# Fitting an Antibody to an Arginine-Edged, Glycine-Rich Site

The target is an ABM domain-containing protein from a bacterium, and the binder is an antibody Fv, with one heavy and one light variable domain. The site poses a mixed chemical problem. Arg6 and Arg64 offer positive charge. Nearby, Gly68, Gly72 and Gly76 leave a helical surface with few side chains to grip, beside Ile71. A loop from Met79 to Pro82 is mostly nonpolar, and the strand from Leu85 to Thr88 exposes backbone groups that can hydrogen-bond. A binder must satisfy all of these at once.

Structures and binding effects alike come from a prediction model's view of the interface; none is measured.

Target sequence: MYAVFRETTYAPERPIQDAPEFVEFDRLHAGRPGYRGTVVTDVGDGRHLTMTLWATADDMHAAREALGPAIGKLLGPLMTAPSVLLGTGPVVVNDLLEAAAADGDIR

Starting antibody, the first reference: VH: QVQLQESGPGLVAPSQSLSITCTVSGFSLTDYAVNWVRQPPGKGLEWLGMIFFNDVKLYNSALKSRLSISKDNSKSQVFLKMNSLHTDDTARYYCARSFQEDLDYWGQGTTLTVSS VL: DIVLTQSPASLSASVGETVTITCRASGNINNALAWYQQKQGKSPQLLVYYASKLADGVPSRFSGSGSGTQYSLKINSLQPEDFGSYYCQHSRNFLVTFGGGTKLEIK

In silico complex, binder last:
Amino acid sequence: MYAVFRETTYAPERPIQDAPEFVEFDRLHAGRPGYRGTVVTDVGDGRHLTMTLWATADDMHAAREALGPAIGKLLGPLMTAPSVLLGTGPVVVNDLLEAAAADGDIR
Amino acid sequence: QVQLQESGPGLVAPSQSLSITCTVSGFSLTDYAVNWVRQPPGKGLEWLGMIFFNDVKLYNSALKSRLSISKDNSKSQVFLKMNSLHTDDTARYYCARSFQEDLDYWGQGTTLTVSS
Amino acid sequence: DIVLTQSPASLSASVGETVTITCRASGNINNALAWYQQKQGKSPQLLVYYASKLADGVPSRFSGSGSGTQYSLKINSLQPEDFGSYYCQHSRNFLVTFGGGTKLEIK
């Protein structure tokens, strides 16, 4: 499993989860082979920290190539600055799936 | 076939202004950001700024007061303007496409000489 | 802001040798590093991104490695076309930063 950490700054006037362009990008992102999940955290002033999980590094690289144009088209209108790569690397511990399975939430 | 090509005046006197045009093909300026980078003779690379796909502009803070970047999406052109030229501004000027954080395609560059 | 220090500044080597070029970051950059090759008289070309992923069309004799603040580009079995300058690059806080470069010359 491989993770990508990014910071993306969006216009603060509107929550991104309500933007149709973000919802469509999230759908395309989640549709990529090897996708394992995304966490997007609002840390103030329009700044969002994003972690995306991939089954393999190859899946992550393929997704980067495939989704590059979609970032400009869909996320670009929402952004006030370029996305910043904070880091990327192999996942050595992942307790998120274990916690979600124990919850049993059907939603 | 992603391509970028710079065109500029070649020789300019000190204190005058520079205008360089980057003409792009094989991609849309609404999908990708374009950067300006210069390289003085025999020296390293210096990032000047970028224009983002939604027209947001970012500049090297040391040069920001003299720089202006703009674009025309319909003509596939990006423009660099630099005022108050010095001889230290003599360099090869490149435009380069961003693919996220990386500069994946570069133009051939155009040489600017600032000479009194 | 992050400062990138490359070493050596210049290096002489023969065809067929293996060389290593280093890039030190002034702070932890978590694999958010790219390498560029600039052949003499040419524009730079992307070689490596994410510290270790080869860009499309880059020969496998190139490899990137490292973590944290310390990164390396290794060129196995040098070819005549590999001579030129090499630059590392990182982006943070909406600033693109290049290392000072390493000039690789034929011995």

Antibody residues are numbered sequentially along each chain.

## Step 1: Heavy V56I, heavy D102E, light N31T

Heavy Val56, in CDR-H2, packs against target Thr80. Heavy Asp102, in CDR-H3, forms a salt bridge with Arg64. Light Asn31, in CDR-L1, uses its side chain to hydrogen-bond the backbone of Thr88. All three change together.

The modeled complex suggests that this trio, versus the reference, does not noticeably change binding to the target. The reference stays as it is. Ile56 reaches Ala81 as well as Thr80, Glu102 keeps the salt bridge, and Thr31 still hydrogen-bonds Thr88. Each replacement resembles the original in character, which probably explains the small effect.

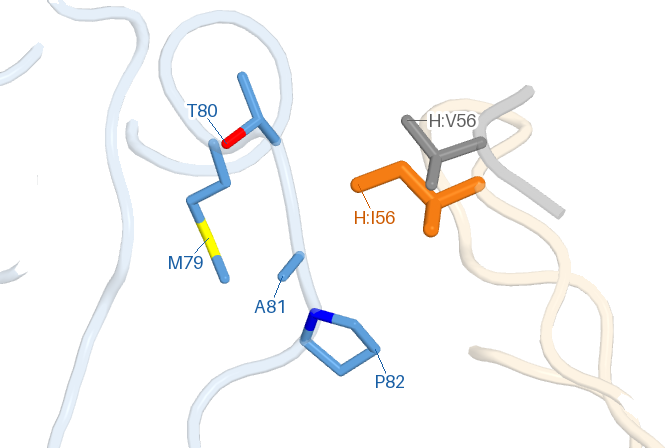
Heavy V56I near target Met79, Thr80, Ala81 and Pro82, with the old side chain in gray, the new one in orange and target residues in blue. Dashes in these pictures mark polar contacts in a single prediction; only those that persist from model to model count as bonds in the text.

## Step 2: Heavy F99L, heavy D102E, light N30G

Heavy Phe99, in CDR-H3, packs on Arg64, Glu65 and Gly68, while its backbone hydrogen-bonds Arg64. Heavy Asp102 again starts from its salt bridge with Arg64. Light Asn30, in CDR-L1, reaches the backbone of Leu86 with its side chain and pairs backbone to backbone with Thr88.

Owing to these three changes, the complex is predicted to strengthen, and all three enter the reference. Leu99 now packs only on Gly68, Glu102 holds the salt bridge, and Gly30 keeps the backbone pairing. Heavy Gln100 and light Tyr50 gain hydrogen bonds to Arg64. Better use of that arginine may contribute, but the gain cannot be assigned to any single change.

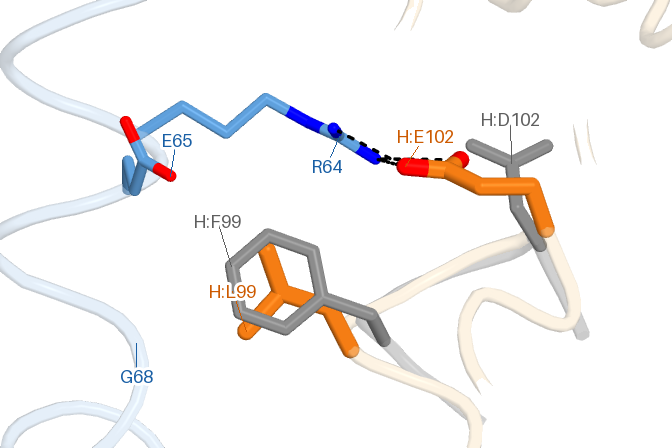
Heavy F99L and D102E beside target Arg64, Glu65 and Gly68.

## Step 3: Heavy Y32K, heavy F52L, heavy F53L

Heavy Tyr32, in CDR-H1, only grazes Pro69. In CDR-H2, Phe52 packs on Met79 and Pro82, and Phe53 covers Ile71, Gly72 and Gly76.

The combined Y32K, F52L and F53L change is predicted to hurt binding severely, so the reference is kept. The model settles on no reliable placement for the variant, and its new contacts cannot be read. Losing aromatic surface over the glycines is a plausible cause, though the three changes are not separated here.

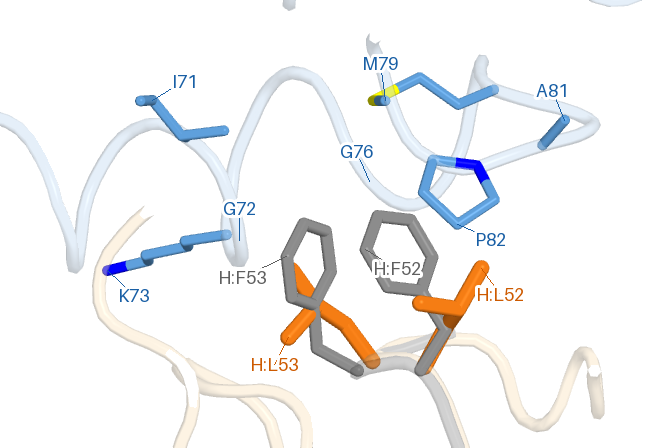
Heavy F53L and F52L, laid onto the earlier design's pose, near target Ile71, Gly72, Lys73, Gly76, Met79, Ala81 and Pro82.

## Step 4: Heavy F53W, heavy E101P, heavy E102D, light I29S

Heavy Phe53 sits on Ile71, Gly72 and Gly76. Heavy Glu101 bridges to Arg6 and Arg64 and packs on Leu85, while Glu102 bridges to Arg64. Light Ile29, in CDR-L1, lies at the edge of Leu86.

For these four changes against the target, the prediction is strongly unfavorable, and none is adopted. Again the model gives no dependable pose. Proline at 101 cannot carry the negative charge that faces two arginines, a likely but unisolated part of the loss.

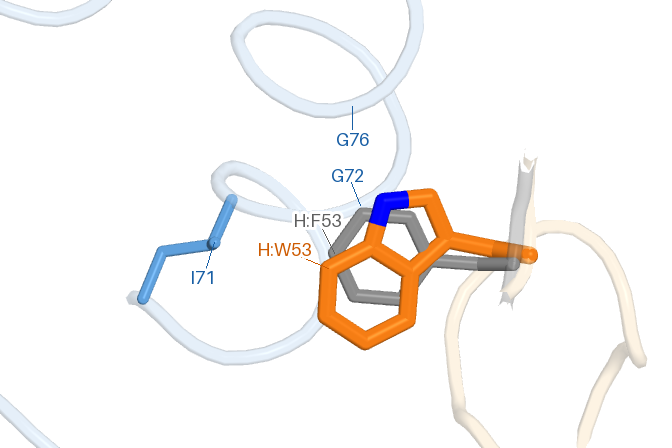
Heavy F53W, laid onto the earlier design's pose, near target Ile71, Gly72 and Gly76.

## Step 5: Heavy F52L, heavy V56I, light N31S, light V96I

Heavy Phe52 packs on Met79 and Pro82, and Val56 lightly meets Thr80. Light Asn31 hydrogen-bonds the backbone of Thr88 through its side chain. Light Val96, in CDR-L3, has no steady contact with the target.

The modeled complex suggests that this set, versus the reference, leaves binding to the target about the same, so the reference stands. Leu52 keeps Pro82 but loses Met79, which heavy Phe53 picks up. Ile56 packs on Thr80 and Ala81. Ser31 loses the hydrogen bond to Thr88. Gains and losses may roughly cancel.

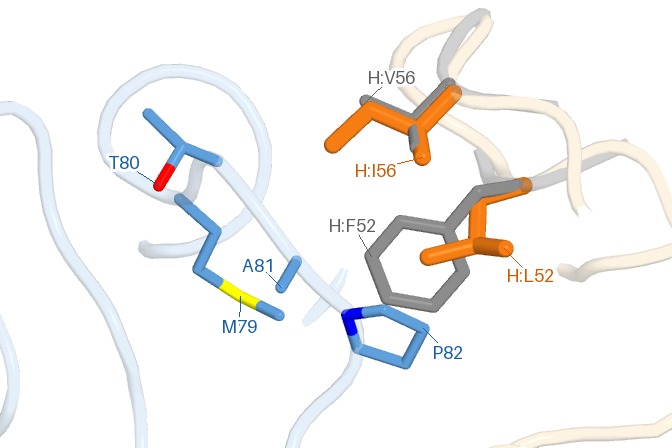
Heavy F52L and V56I near target Met79, Thr80, Ala81 and Pro82.

## Step 6: Heavy Q100D

Heavy Gln100, in CDR-H3, hydrogen-bonds Arg6 and Arg64 and packs on Arg64. The single change gives it a negative charge.

Owing to Q100D, the complex is expected to weaken, and glutamine stays. Asp100 does form salt bridges with both arginines, but neighboring heavy Glu101 loses its own to the same pair. The likely lesson is competition: another acid here displaces a useful one instead of adding to it.

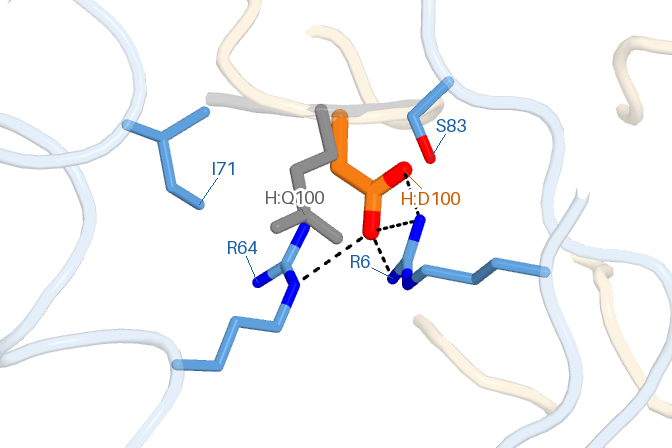
Heavy Q100D near target Arg6, Arg64, Ile71 and Ser83.

## Step 7: Heavy D104N

Heavy Asp104 lies toward the end of CDR-H3 and has no steady contact with the target. The change removes its charge while keeping a similar size.

The D104N change is predicted to help binding, and Asn104 joins the reference. It still does not touch the target. The only new contact is heavy Phe53 reaching Met79, which does not by itself explain the gain.

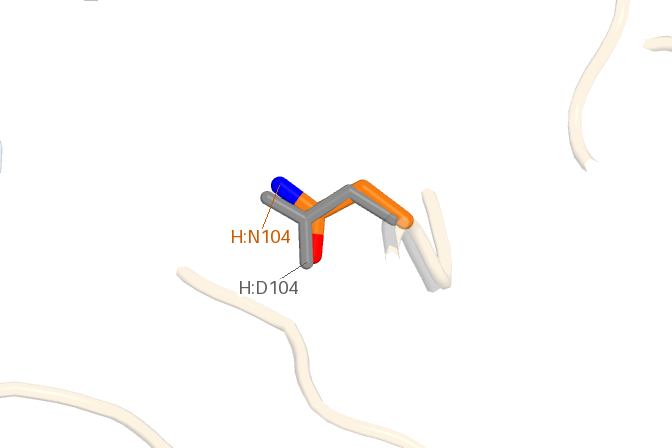
Heavy D104N, with no target residue close enough to be drawn.

## Step 8: Heavy V56I

Heavy Val56 packs on Thr80. Here isoleucine is tried alone.

For V56I against the target, the predicted effect is neutral, and valine remains in the reference. Ile56 adds contact with Ala81, as its extra bulk would allow, but this small nonpolar gain appears to be worth little on its own.

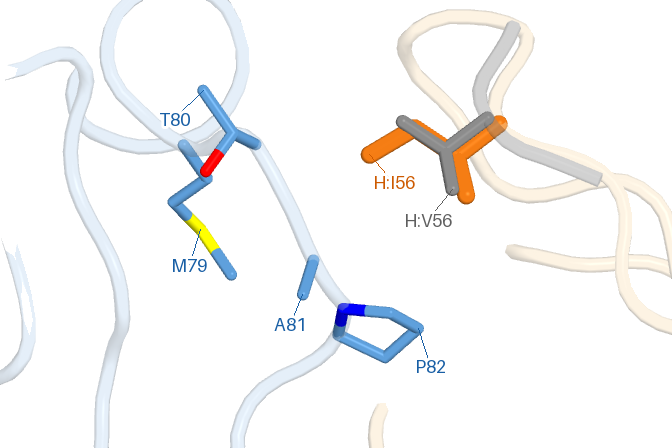
Heavy V56I near target Met79, Thr80, Ala81 and Pro82.

## Step 9: Heavy F52L, heavy V56I, light N31T, light V96W

Heavy Phe52 packs on Met79, Ala81 and Pro82, and Val56 on Thr80. Light Asn31 hydrogen-bonds the backbone of Thr88, and light Val96 has no steady target contact.

The modeled complex suggests that these four changes, versus the reference, tighten binding to the target, and all four are carried forward. Leu52 rests on Pro82 alone, while Ile56 spans Thr80, Ala81 and Pro82. Thr31 hydrogen-bonds both the backbone and the side chain of Thr88. Trp96 still makes no steady contact. The fuller hydrogen bonding at Thr88 may help, but the credit remains shared.

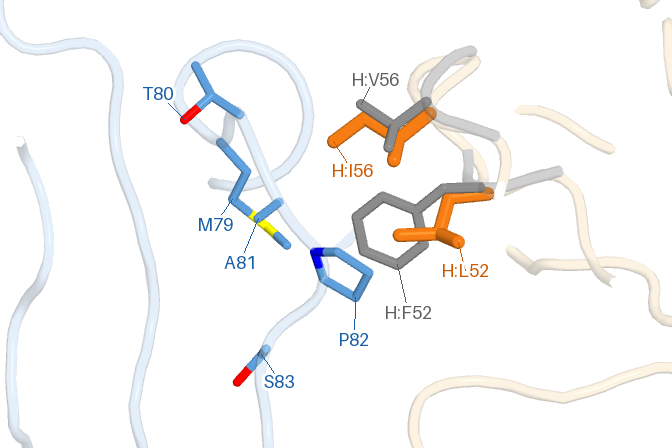
Heavy V56I and F52L near target Met79, Thr80, Ala81, Pro82 and Ser83.

## Step 10: Heavy D31Y, heavy N54D, light F94S

Heavy Asp31, in CDR-H1, packs on Pro69. Heavy Asn54, in CDR-H2, packs on Gly76 and hydrogen-bonds its backbone through the side chain. Light Phe94, in CDR-L3, packs on Ala81, Pro82 and Val84.

Owing to these three changes, the complex is predicted to weaken, and the reference is unchanged. Tyr31 shifts to Gly72 and Lys73, Asp54 loses the hydrogen bond to Gly76, and Ser94 makes no steady contact. Small, polar serine cannot replace the nonpolar cover of phenylalanine, a probable contributor among the three.

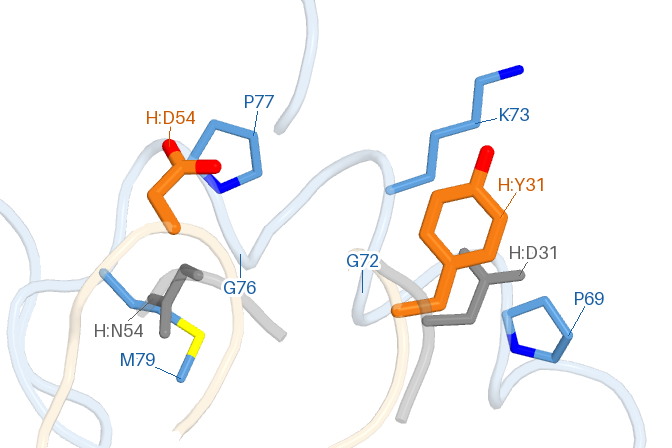
Heavy D31Y and N54D near target Pro69, Gly72, Lys73, Gly76, Pro77 and Met79.

## Step 11: Heavy F53S, heavy L58F, heavy L99T, heavy E101I

Heavy Phe53 covers Gly72, Gly76 and Met79. Leu58, also in CDR-H2, packs on Pro82, and Leu99 on Gly68. Glu101 bridges to Arg6 and Arg64 and packs on Leu85.

The four-part change is predicted to hurt binding badly, and it is set aside. The model finds no trustworthy arrangement, so replacement contacts are unknown. Isoleucine at 101 cannot form salt bridges with the arginines, one likely reason among several.

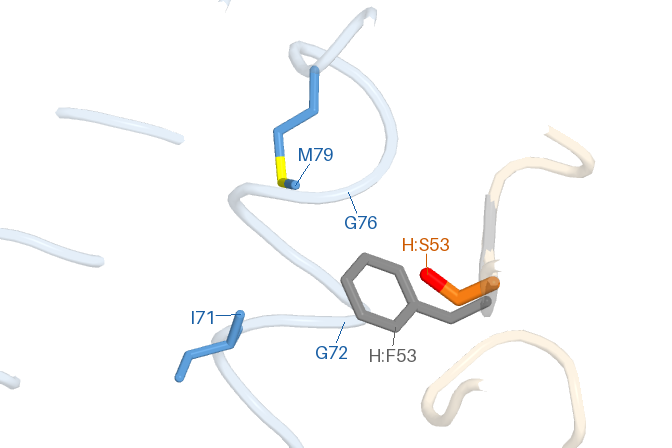
Heavy F53S, laid onto the earlier design's pose, near target Ile71, Gly72, Gly76 and Met79.

## Step 12: Light S91A

Light Ser91, in CDR-L3, has no steady contact with the target. Alanine removes its hydroxyl group.

For S91A against the target, the prediction is unfavorable, and serine stays. Ala91 also touches nothing steadily. Heavy Gln100 and Glu101 even gain hydrogen bonds, while heavy Ile56 loses Ala81. These contacts do not explain the decline.

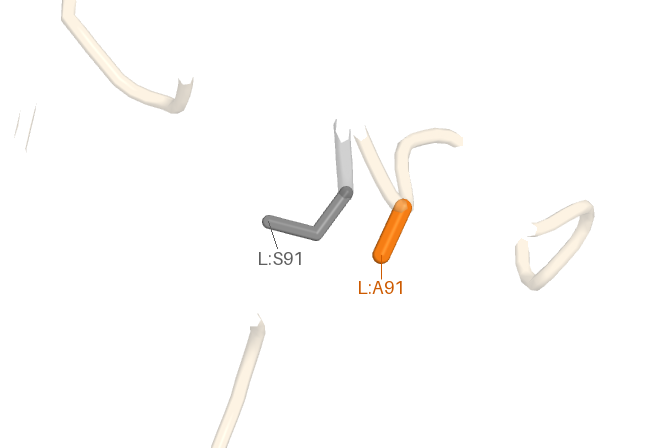
Light S91A, with no target residue close enough to be drawn.

## Step 13: Light G30R

Light Gly30, in CDR-L1, just meets Leu86. Arginine puts a long, charged side chain there.

The modeled complex suggests that G30R, versus the reference, greatly loosens binding to the target, and glycine is retained. Arg30 packs on Leu86, but light Thr31 loses both hydrogen bonds to Thr88 and heavy Glu101 no longer packs on Leu85. The added bulk probably disturbs its neighbors.

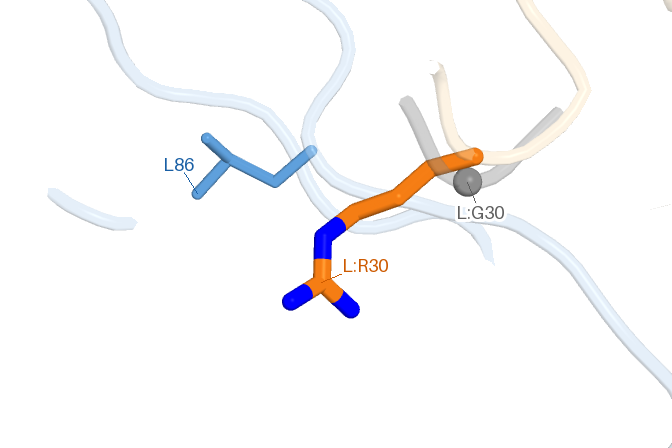
Light G30R beside target Leu86.

## Step 14: Heavy T30Q

Heavy Thr30, in CDR-H1, skims Gly72 and Lys73. Glutamine is longer but also polar and uncharged.

Despite T30Q, the complex is predicted to stay intact as before, and threonine remains. Gln30 makes the same slight contacts, consistent with a position at the margin of the interface.

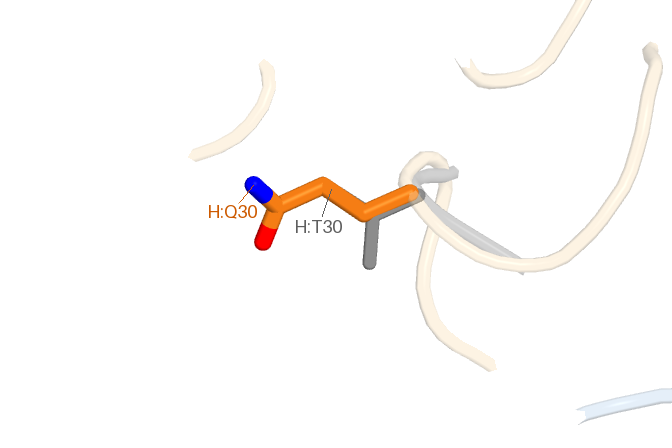
Heavy T30Q, with no target residue close enough to be drawn.

## Step 15: Heavy F53I

Heavy Phe53 packs on Gly72, Gly76 and Met79. This single change swaps its aromatic ring for a smaller nonpolar side chain.

The F53I change is predicted to hurt binding greatly, and phenylalanine stays. Ile53 keeps Gly72 but loses Gly76 and Met79. The smaller side chain likely covers too little of this surface.

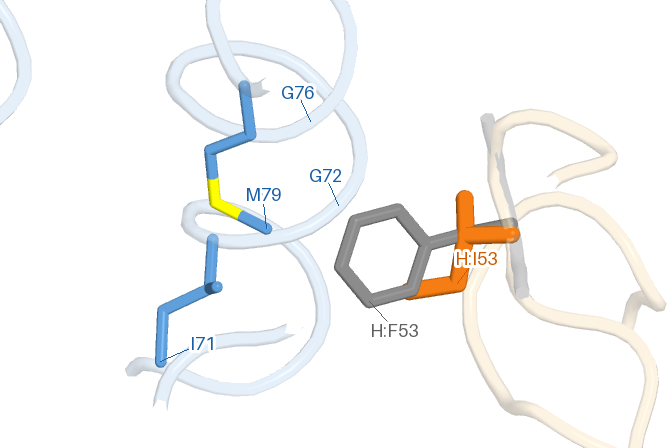
Heavy F53I near target Ile71, Gly72, Gly76 and Met79.

## Step 16: Light L95P

Light Leu95, in CDR-L3, has no steady target contact. Proline restricts the backbone more than leucine does.

For L95P against the target, the prediction is favorable, and Pro95 enters the reference. It makes no steady contact, and neighboring light Phe94 loses Val84. A better-held loop is possible, but the contacts do not show why the design improves.

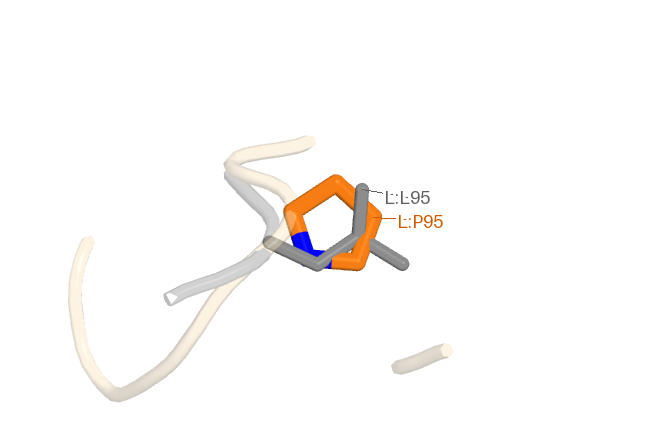
Light L95P, with no target residue close enough to be drawn.

## The final design

The design from Step 16 is the overall best, and its predicted binding is far better than that of the starting antibody. It carries heavy F52L, V56I, F99L, D102E and D104N, and light N30G, N31T, L95P and V96W.

Final antibody: VH: QVQLQESGPGLVAPSQSLSITCTVSGFSLTDYAVNWVRQPPGKGLEWLGMILFNDIKLYNSALKSRLSISKDNSKSQVFLKMNSLHTDDTARYYCARSLQEELNYWGQGTTLTVSS VL: DIVLTQSPASLSASVGETVTITCRASGNIGTALAWYQQKQGKSPQLLVYYASKLADGVPSRFSGSGSGTQYSLKINSLQPEDFGSYYCQHSRNFPWTFGGGTKLEIK

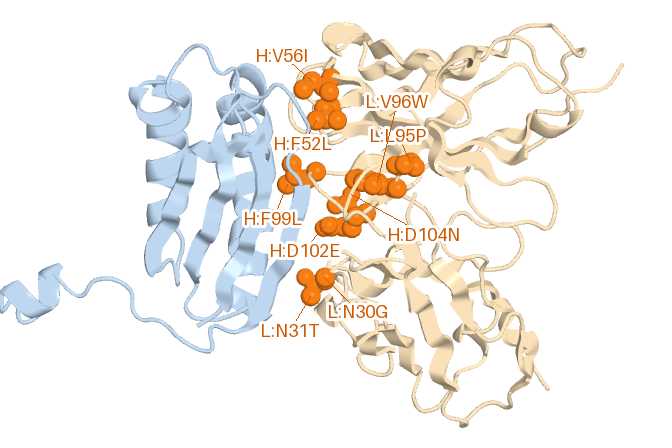
The whole final complex, with the target in pale blue, the binder in pale orange and the side chains that differ from the start as orange spheres.

## What this target wants from a binder

The predictions favor a large aromatic side chain at heavy 53, over Gly72, Gly76 and Met79. Phenylalanine is the best residue tried: isoleucine alone is costly, and leucine, tryptophan and serine appear only in failed combinations.

Facing Arg6 and Arg64, they favor acids at heavy 101 and 102, with glutamate or aspartate both usable at 102. Heavy 100 is better left as uncharged glutamine, since an acid there upsets Glu101.

Against the Thr88 strand, small residues suit the light chain: glycine at 30, where arginine is harmful, and threonine at 31, though its benefit is never isolated. Light Tyr50, never varied, spans Arg64 and Leu85.

Along the Thr80 to Pro82 loop, modest nonpolar side chains serve at heavy 52, 56 and 58, and valine and isoleucine are nearly equivalent at 56. Keeping heavy Asn54 and light Phe94 looks prudent, although their replacements are tested only together.

Finally, residues away from the target still matter. Heavy Asn104, light Ser91 and light Pro95 are each favored in single comparisons, for reasons the contacts do not reveal.